Designing a minibinder against phage protein Gp37/Gp68

The site on the phage protein Gp37/Gp68 posed a mixed chemical problem. It combined the edge of a strand, with backbone groups available for hydrogen bonding, and helices where oily side chains lay among charged ones. A binder had to cover the nonpolar surface without burying polar groups that lacked partners.

Target sequence: MAKRLKSMGVKQYENGFNLTLAPQMLNHPYKWKSPKTVFVNSMSDLFHELVPLEYIQKVFEVMNNTPQHTYQILTKRSERLKELSKHLKWTNNIWMGVSVEEEKVSFRIKDLINTPAKVKFLSIEPLINPVYNLYLDNIDWVIVGGESGPKARPIEKEWITYVHKECKKKKVPFFFKQWGKPEFNSNPFDPTKVKEHPMYAKGGCELDGKVYRQMPVLIST

Starting minibinder, 67 residues: MRKLRTADDMNALLLEVLGKVIERTPEVKEIYLNLDIEGDTMYEIATVIDKNGKVHTYTLKGKLIKN

Predicted complex (target, then binder):
């Protein structure tokens, strides 16, 4: 199996598509027969100033030519995204998002809405400070989550419910991922419930007894 | 360390990391691609979740060269 996959990869590289940039790169996503959701996350990201536009264009071309896959791209570099977006080809399978983990970076929302992506989303994670003045016009999805891990900072219920209320006003799908740790959940911790709820180690995902894991509404066809 | 001068060099790095995913992960449910830059070093990172929920991470790096 490993030998066959290597041979196929090398062979497709040699056969190449009409793109001269990276024929083998074009072949890898095309080998995935079933639809995939591909998350393109960031700490330093695809829109980093040292990443040339030509490379970003090659990545977009692969995404454009594999419409059976959904690509979720996340960036903190919303200004460069805005500047470069007119030089990129956008197909409906590309979901574009920005990180809005605190209010002072809410300018990223305005940069995002100027991009022609079919689905525009906000990632408010880790939510470690309130994010007031949330601008949701032309936003299709909002993800909220607490920080996890040994040095995770706490999340407050009031920060979550503010975002949820803004989403409800604008009829924007709301996805609450997790509290981050059991002690961050506003309900009293019951150590015996860790075995009853798989998400309990990350504080669960219930908000007032409900789960909110809504997805974007796709208006295709 | 691989030298990354052109967009083709950067794409080759990405393709190699994706090749490791295909070769070494029998069934993939979710794929997370991260591009990270620290100084002049570019990292292509693929984190995959297989059908059993096990997480696999593949990382390649190269040095960004100007000119």
């Amino acid at each position: 199996m490993a030998k066959r996959l290597k041979s196929m990869g090398v062979k497709q590289y040699e056969n190449g598509f009409n793109l001269t940039l990276a024929p083998q790169m074009l072949n890898h996503p095309y080998k995935w027969k079933s639809p995939k959701t591909v998350f393109v996350n960031s700490m330093s990201d695809l829109f980093h100033e040292l990443v040339p536009l030509e490379y970003i264009q090659k990545v977009f071309e692969v995404m454009n030519n594999t419409p059976q896959h959904t690509y979720q791209i996340l960036t903190k570099r919303s200004e460069r995204l805005k500047e470069l977006s007119k030089h990129l080809k956008w197909t409906n399978n590309i979901w574009m998002g920005v990180s809005v983990e605190e209010e002072k970076v809410s300018f990223r929302i305005k940069d995002l809405i100027n991009t022609p992506a079919k689905v525009k989303f906000l990632s408010i994670e880790p939510l470690i400070n309130p994010v007031y003045n949330l601008y949701l016009d032309n936003i299709d999805w909002v993800i909220v989550g607490g920080e996890s891990g040994p040095k995770a900072r706490p999340i407050e219920k009031e920060w979550i419910t503010y975002v949820h209320k803004e989403c409800k006003k604008k009829k924007v799908p709301f996805f609450f991922k997790q509290w981050g740790k059991p002690e961050f959940n506003s309900n009293p911790f019951d150590p015996t419930k860790v075995k009853e709820h798989p998400m309990y180690a990350k504080g669960g995902c219930e908000l007032d007894g409900k789960v909110y894991r809504q997805m974007p509404v796709l208006i295709s066809t | 360390m691989r030298k990354l001068r052109t967009a083709d060099d950067m794409n080759a790095l990405l393709l190699e990391v994706l090749g490791k995913v295909i070769e070494r992960t029998p069934e993939v449910k979710e794929i997370y691609l991260n591009l990270d830059i620290e100084g002049d070093t570019m990292y292509e990172i693929a984190t995959v979740i297989d059908k059993n929920g096990k997480v696999h991470t593949y990382t390649l790096k190269g040095k960004l060269i100007k000119n």

In the starting model, the binder's first helix set A7, M10 and N11 around target Y55, while binder D8 formed a salt bridge with target K58. In the binder's first strand, I31 and L33 made backbone hydrogen bonds to the target's F39–N41 segment. All structures and changes in binding here came from computation, not experiment. Each design was made from, and compared with, the best one so far, called the reference.

1. D8->L, M10->I and I22->K, all in the first helix, were predicted to destabilize the complex greatly. In the reference, D8 paired with target K58, M10 lay against target P52 and Y55, and I22 met target H28. The variant had no reliable placement, so losing the charge pair was only one possible explanation.

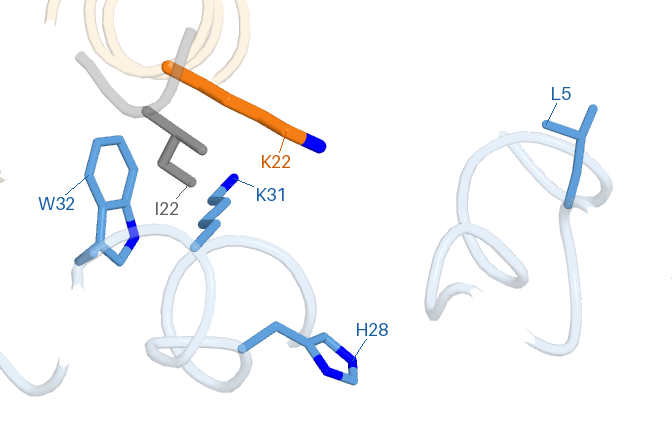
Binder edit I22->K near target H28, K31 and W32, with the old side chain gray, the new one orange and target residues blue. Dashes in these pictures mark polar contacts in a single prediction; the text follows the consensus of the predictions, so the two can differ.

2. L15->Y, I31->S and K66->Y were computed to be strongly unfavorable. Helix residue L15 had touched target M25, strand residue I31 had rested on target W32 while bonding to the target's F39 backbone, and loop residue K66 had no lasting partner. No trustworthy pose emerged. Serine offers less nonpolar surface and favors strands less than isoleucine, which may have contributed.

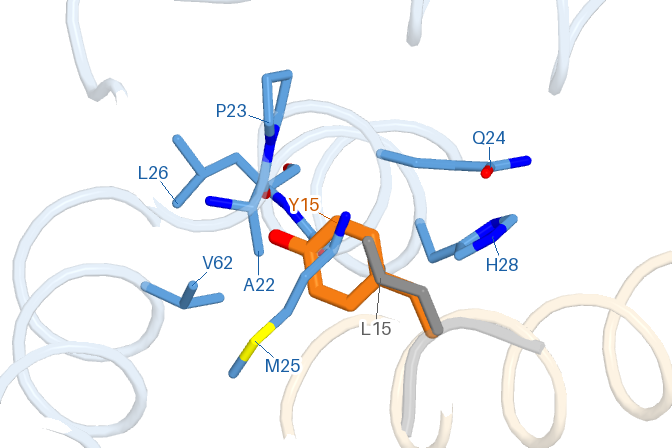
Binder edit L15->Y, overlaid on the reference pose, beside target Q24, M25 and H28.

3. E30->R and D36->K were predicted to stabilize the complex, and this design became the reference. Both swapped negative charge for positive on the first strand, and the binder shifted. Position 30 traded packing against target F39 for a light touch on target T37, while position 36 left target S44 and grazed target D45. These faint contacts did not explain the gain.

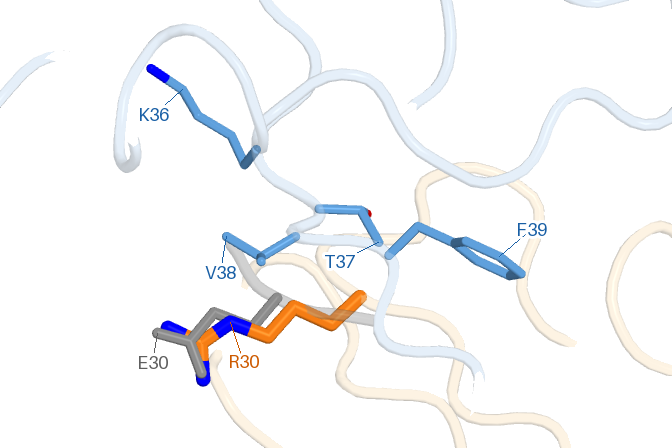
Binder edit E30->R alongside target K36, T37, V38 and F39.

4. The combination of I22->L, K36->E and T41->I was computed to be unfavorable. The pose moved again. Helix position 22, unengaged in the reference, reached target W32, and E36 settled against target S44 instead of brushing target D45. Position 41, in the second strand, stayed free of steady contact. Restoring an acid at binder position 36 may have undone part of the previous gain.

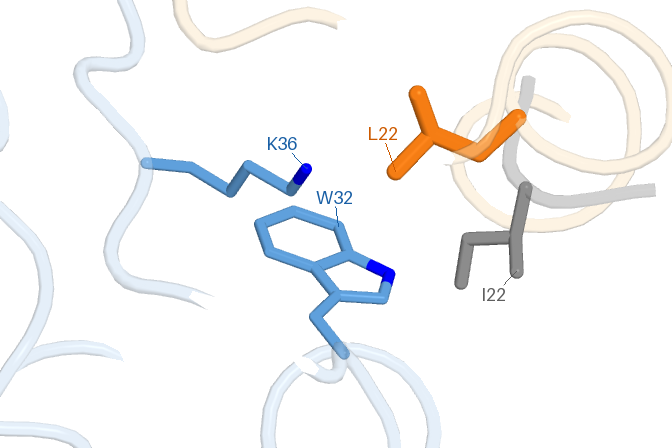
Binder edit I22->L near target W32 and K36, with the old binder overlaid on the new pose.

5. With I31->S and N34->Q in the first strand, the prediction was a large destabilization. In the reference, I31 skimmed target T37, V38 and F39, and N34 hydrogen-bonded to target S42. The variant could not be placed with confidence. Serine at 31 had now appeared in two poor designs, though the longer glutamine could also have disturbed the hydrogen bond.

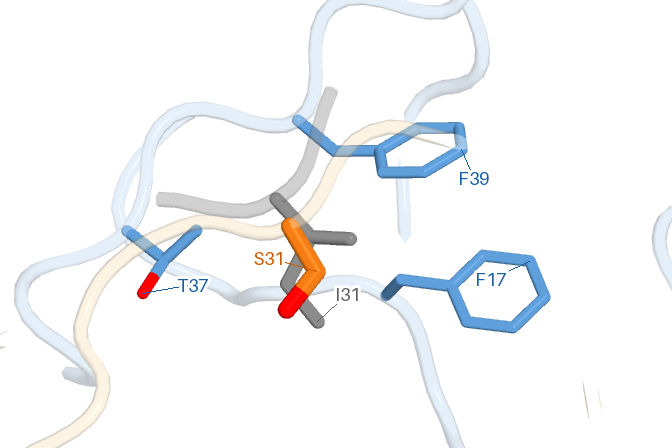
Binder edit I31->S, overlaid on the reference pose, with target F17, T37 and F39.

6. R30->Q and L35->K were computed to be highly unfavorable. On the first strand, R30 had only grazed target T37, whereas L35 had nestled against target D45, L46 and Y55. Putting a charged lysine into that partly nonpolar spot was a plausible cost, but there was no dependable pose to check.

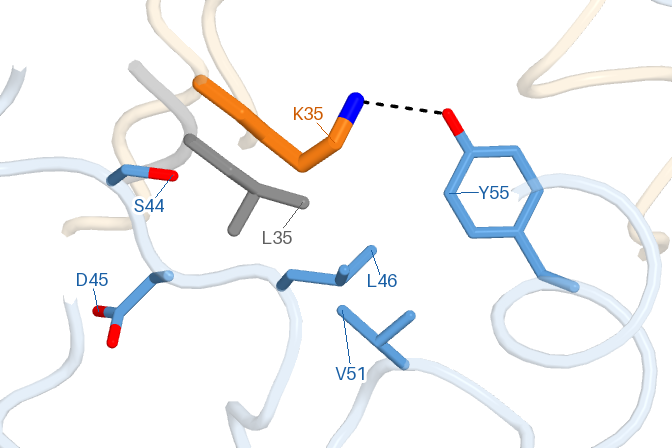
Binder edit L35->K among target D45, L46, V51 and Y55.

7. M10->W and L33->N were predicted to leave stability about unchanged, and neither was kept. The larger helix residue retained target P52 and Y55 and added target V51. Strand position 33 exchanged packing on target M43 for backbone hydrogen bonds to target F39 and N41. Binder L14, L15 and R30 gained contacts while I37 and L64 lost some, so the changes may have cancelled.

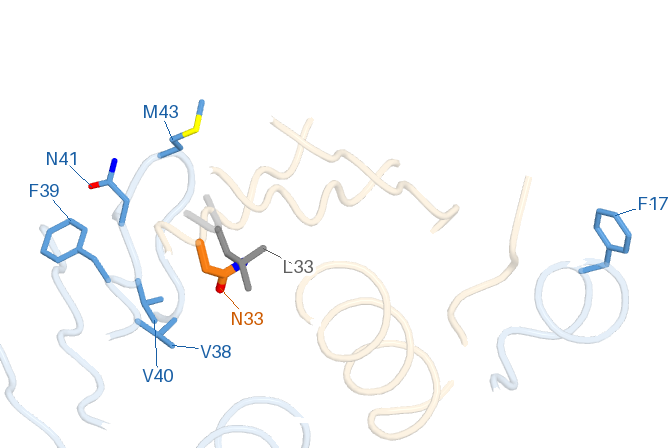
Binder edit L33->N beside target F39, N41 and M43.

8. D8->F together with I31->N was predicted to destabilize the complex severely. The helix lost the acid that paired with target K58, and the strand lost the isoleucine lying lightly along target T37 to F39. No convincing arrangement was found. Both positions had been edited in earlier poor designs, and either could have been responsible.

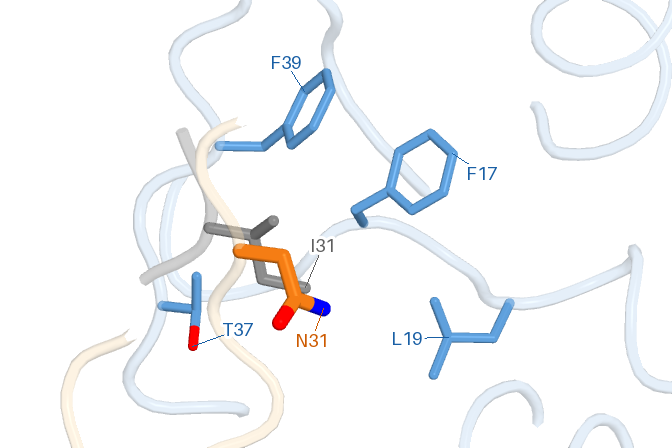
Binder edit I31->N, overlaid on the reference pose, near target F17, T37 and F39.

9. I22->A and I65->V were computed to be roughly neutral, leaving the reference in place. Neither isoleucine had held a steady contact. The new helix alanine just reached target H28 and W32, and the loop valine remained unengaged, so trimming these side chains apparently removed little that mattered.

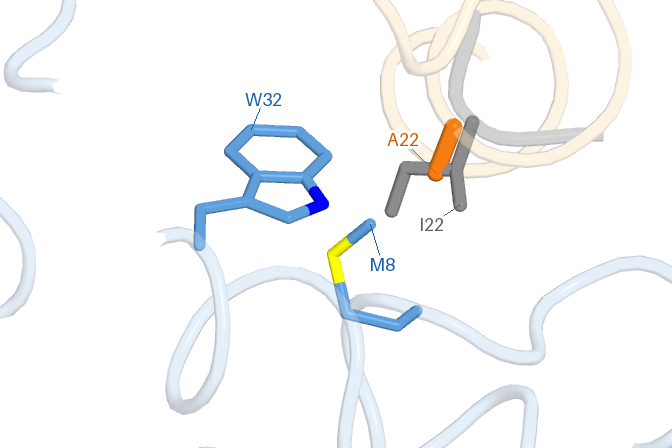
Binder edit I22->A near target M8 and W32, with the old binder overlaid on the new pose.

10. A7->T, M10->S and L33->R came out as strongly unfavorable in the computation. Helix residues A7 and M10 had together covered target P52, E54, Y55 and K58, and strand residue L33 had leaned on target M43. Every edit replaced a nonpolar side chain with a polar or charged one, probably making these surfaces costlier to bury. The resulting pose was too uncertain to interpret.

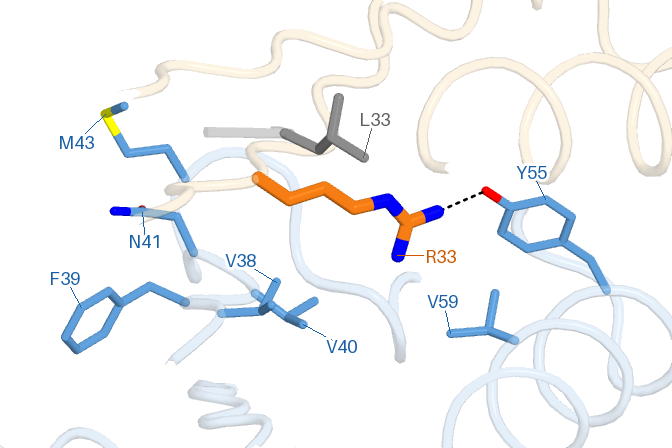
Binder edit L33->R with target V38, F39, M43 and Y55.

11. For Y32->F and L33->V, the predicted stability hardly moved, and the edits were dropped. In a shifted pose, strand position 32 gained packing against target F39, and binder N34 met target N41. Position 33 left target M43 and bonded to the backbone of target F39 and N41, as it had with asparagine. Such bonds use main-chain atoms, so quite different residues can supply them.

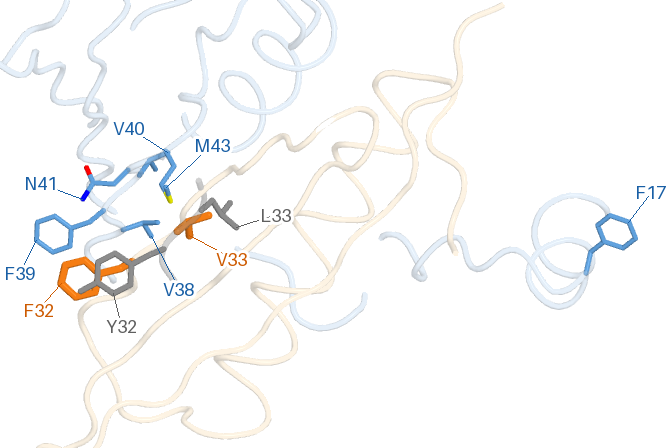
Binder edits L33->V and Y32->F beside target V38, F39, N41 and M43.

12. N11->F and L14->W were predicted to stabilize the complex greatly, and both were carried forward. On the first helix, F11 kept target Y55 and K58 and extended to target V59 and V62. Where L14 had only brushed target Y55 and V59, W14 pressed against both and against target V62. The aromatic rings probably covered this nonpolar patch more fully, outweighing binder A7's lost contact with target K58. Their separate shares were unknown.

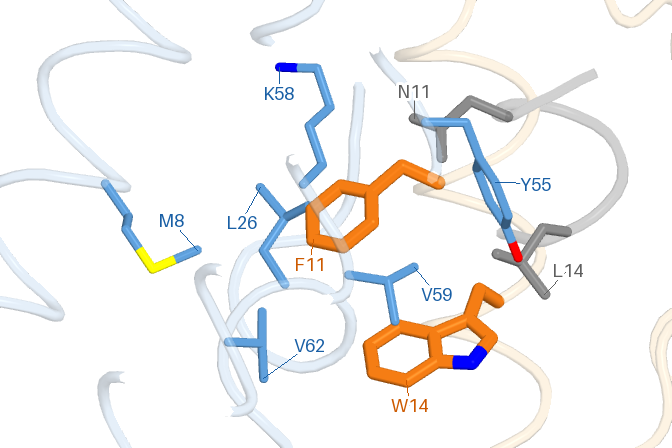
Binder edits N11->F and L14->W with target Y55, K58, V59 and V62.

13. E16->V, V28->K and I31->Y were computed to be very unfavorable. In the new reference, helix residue E16 touched target M25, and loop residue V28 made a backbone hydrogen bond to target K36. I31 sat against target W32 and paired with the backbone of target T37 and F39. The variant found no credible pose. Tyrosine may have fitted poorly at 31, though the other edits clouded that inference.

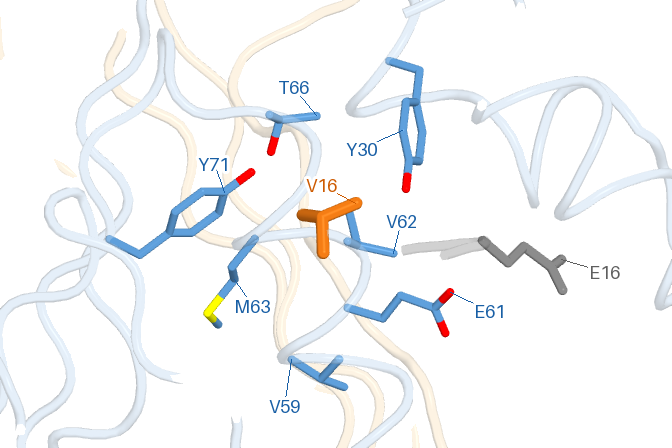
Binder edit E16->V, overlaid on the reference pose, with target V59, V62 and M63.

14. K20->I and N34->D made little computed difference and were not adopted. Helix position 20 had no steady partner with either side chain. Strand position 34 stayed against target N41 but lost its hydrogen bond to the backbone of target S42, suggesting that this bond was dispensable here.

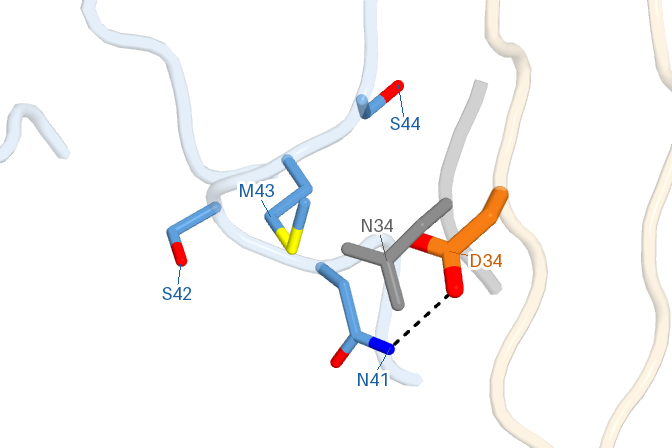
Binder edit N34->D next to target N41, S42, M43 and S44.

15. A7->R and F11->Y were predicted to destabilize the complex markedly. On the helix, R7 kept target E54 and Y55 and added target K58, while Y11 lost target V59. Binder L18 gained target P29, and binder E16 let go of target M25. A bulky positive residue beside the target's lysine could have been costly, as could a hydroxyl in the nonpolar patch.

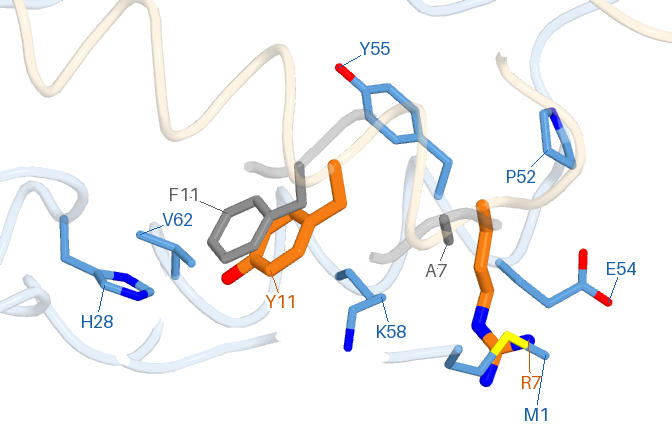
Binder edits F11->Y and A7->R near target E54, Y55, K58 and V62.

16. F11->Y with E16->H was computed to be about neutral, so the reference stood. Y11 again lost target V59, position 16 again lost target M25, and binder L18 again gained target P29. Because those shared changes were tolerated here, A7->R became the likelier cause of the previous drop, unless histidine was compensating.

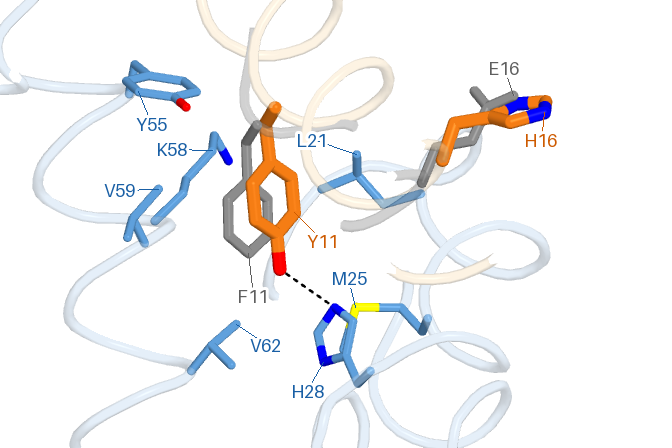
Binder edits F11->Y and E16->H with target M25, Y55, V59 and V62.

17. A12->N, K20->I and I22->E, all in the first helix, were computed to be favorable and were kept. Position 12 lost target L21, and the previously unengaged position 20 just reached target Q24. E22 retained target W32, added target N27 and formed a salt bridge with target K36. Binder D8 gained packing against target K58, while binder R30 moved from target F39 to target T37 and hydrogen-bonded to target Q72. The new charge pair was a plausible contributor, though it was never tested alone.

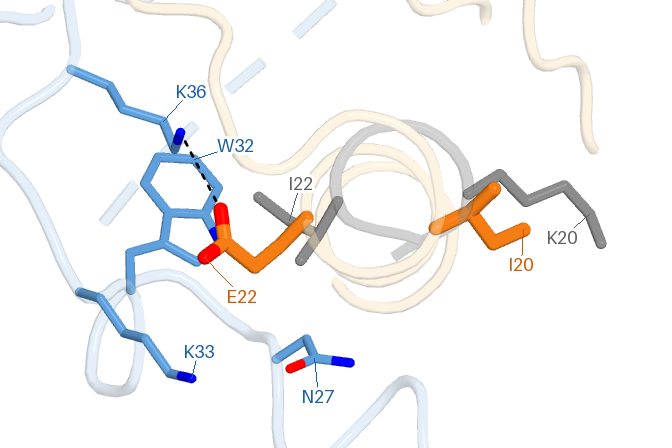
Binder edits I22->E and K20->I near target N27, W32, K33 and K36.

Design 17 was the best overall, with a confidently modelled interface and a complex predicted to be far more stable than the starting one. It carried N11->F, A12->N, L14->W, K20->I, I22->E, E30->R and D36->K.

Final sequence: MRKLRTADDMFNLWLEVLGIVEERTPEVKRIYLNLKIEGDTMYEIATVIDKNGKVHTYTLKGKLIKN

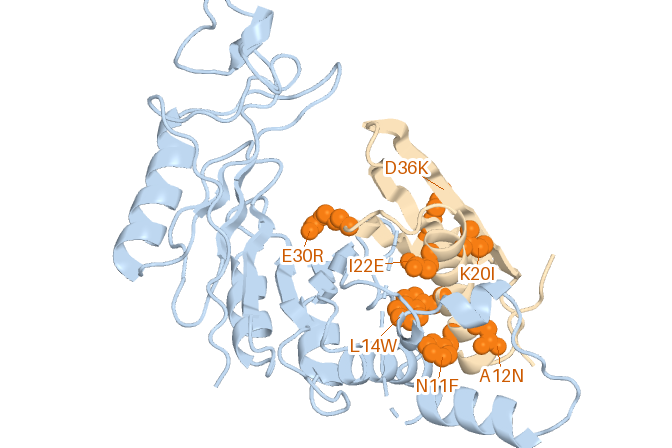
The final complex, with the target pale blue, the binder pale orange and side chains that differ from the start as orange spheres.

The predictions most clearly favored large aromatic side chains at binder positions 11 and 14, together covering target Y55, V59 and V62. Around them, the best design kept a small A7, an acidic D8 opposite target K58 and a nonpolar M10 against target P52 and Y55. Glutamate at 22, within reach of target K36, and basic residues at binder positions 30 and 36 were favored as parts of combined edits.

The other half of the modelled interface was the binder's first strand, bonded through its backbone to target T37, F39, N41 and S44. It held I31 against target W32 and V38, L35 against target V51 and Y55, and I37 against target H48 and L50. Position 33 accepted leucine, valine or asparagine. The predictions argued against replacing binder I31 with serine, asparagine or tyrosine, removing the acid at 8, or placing long positive side chains at 7, 33 or 35, although each warning came from designs with more than one edit.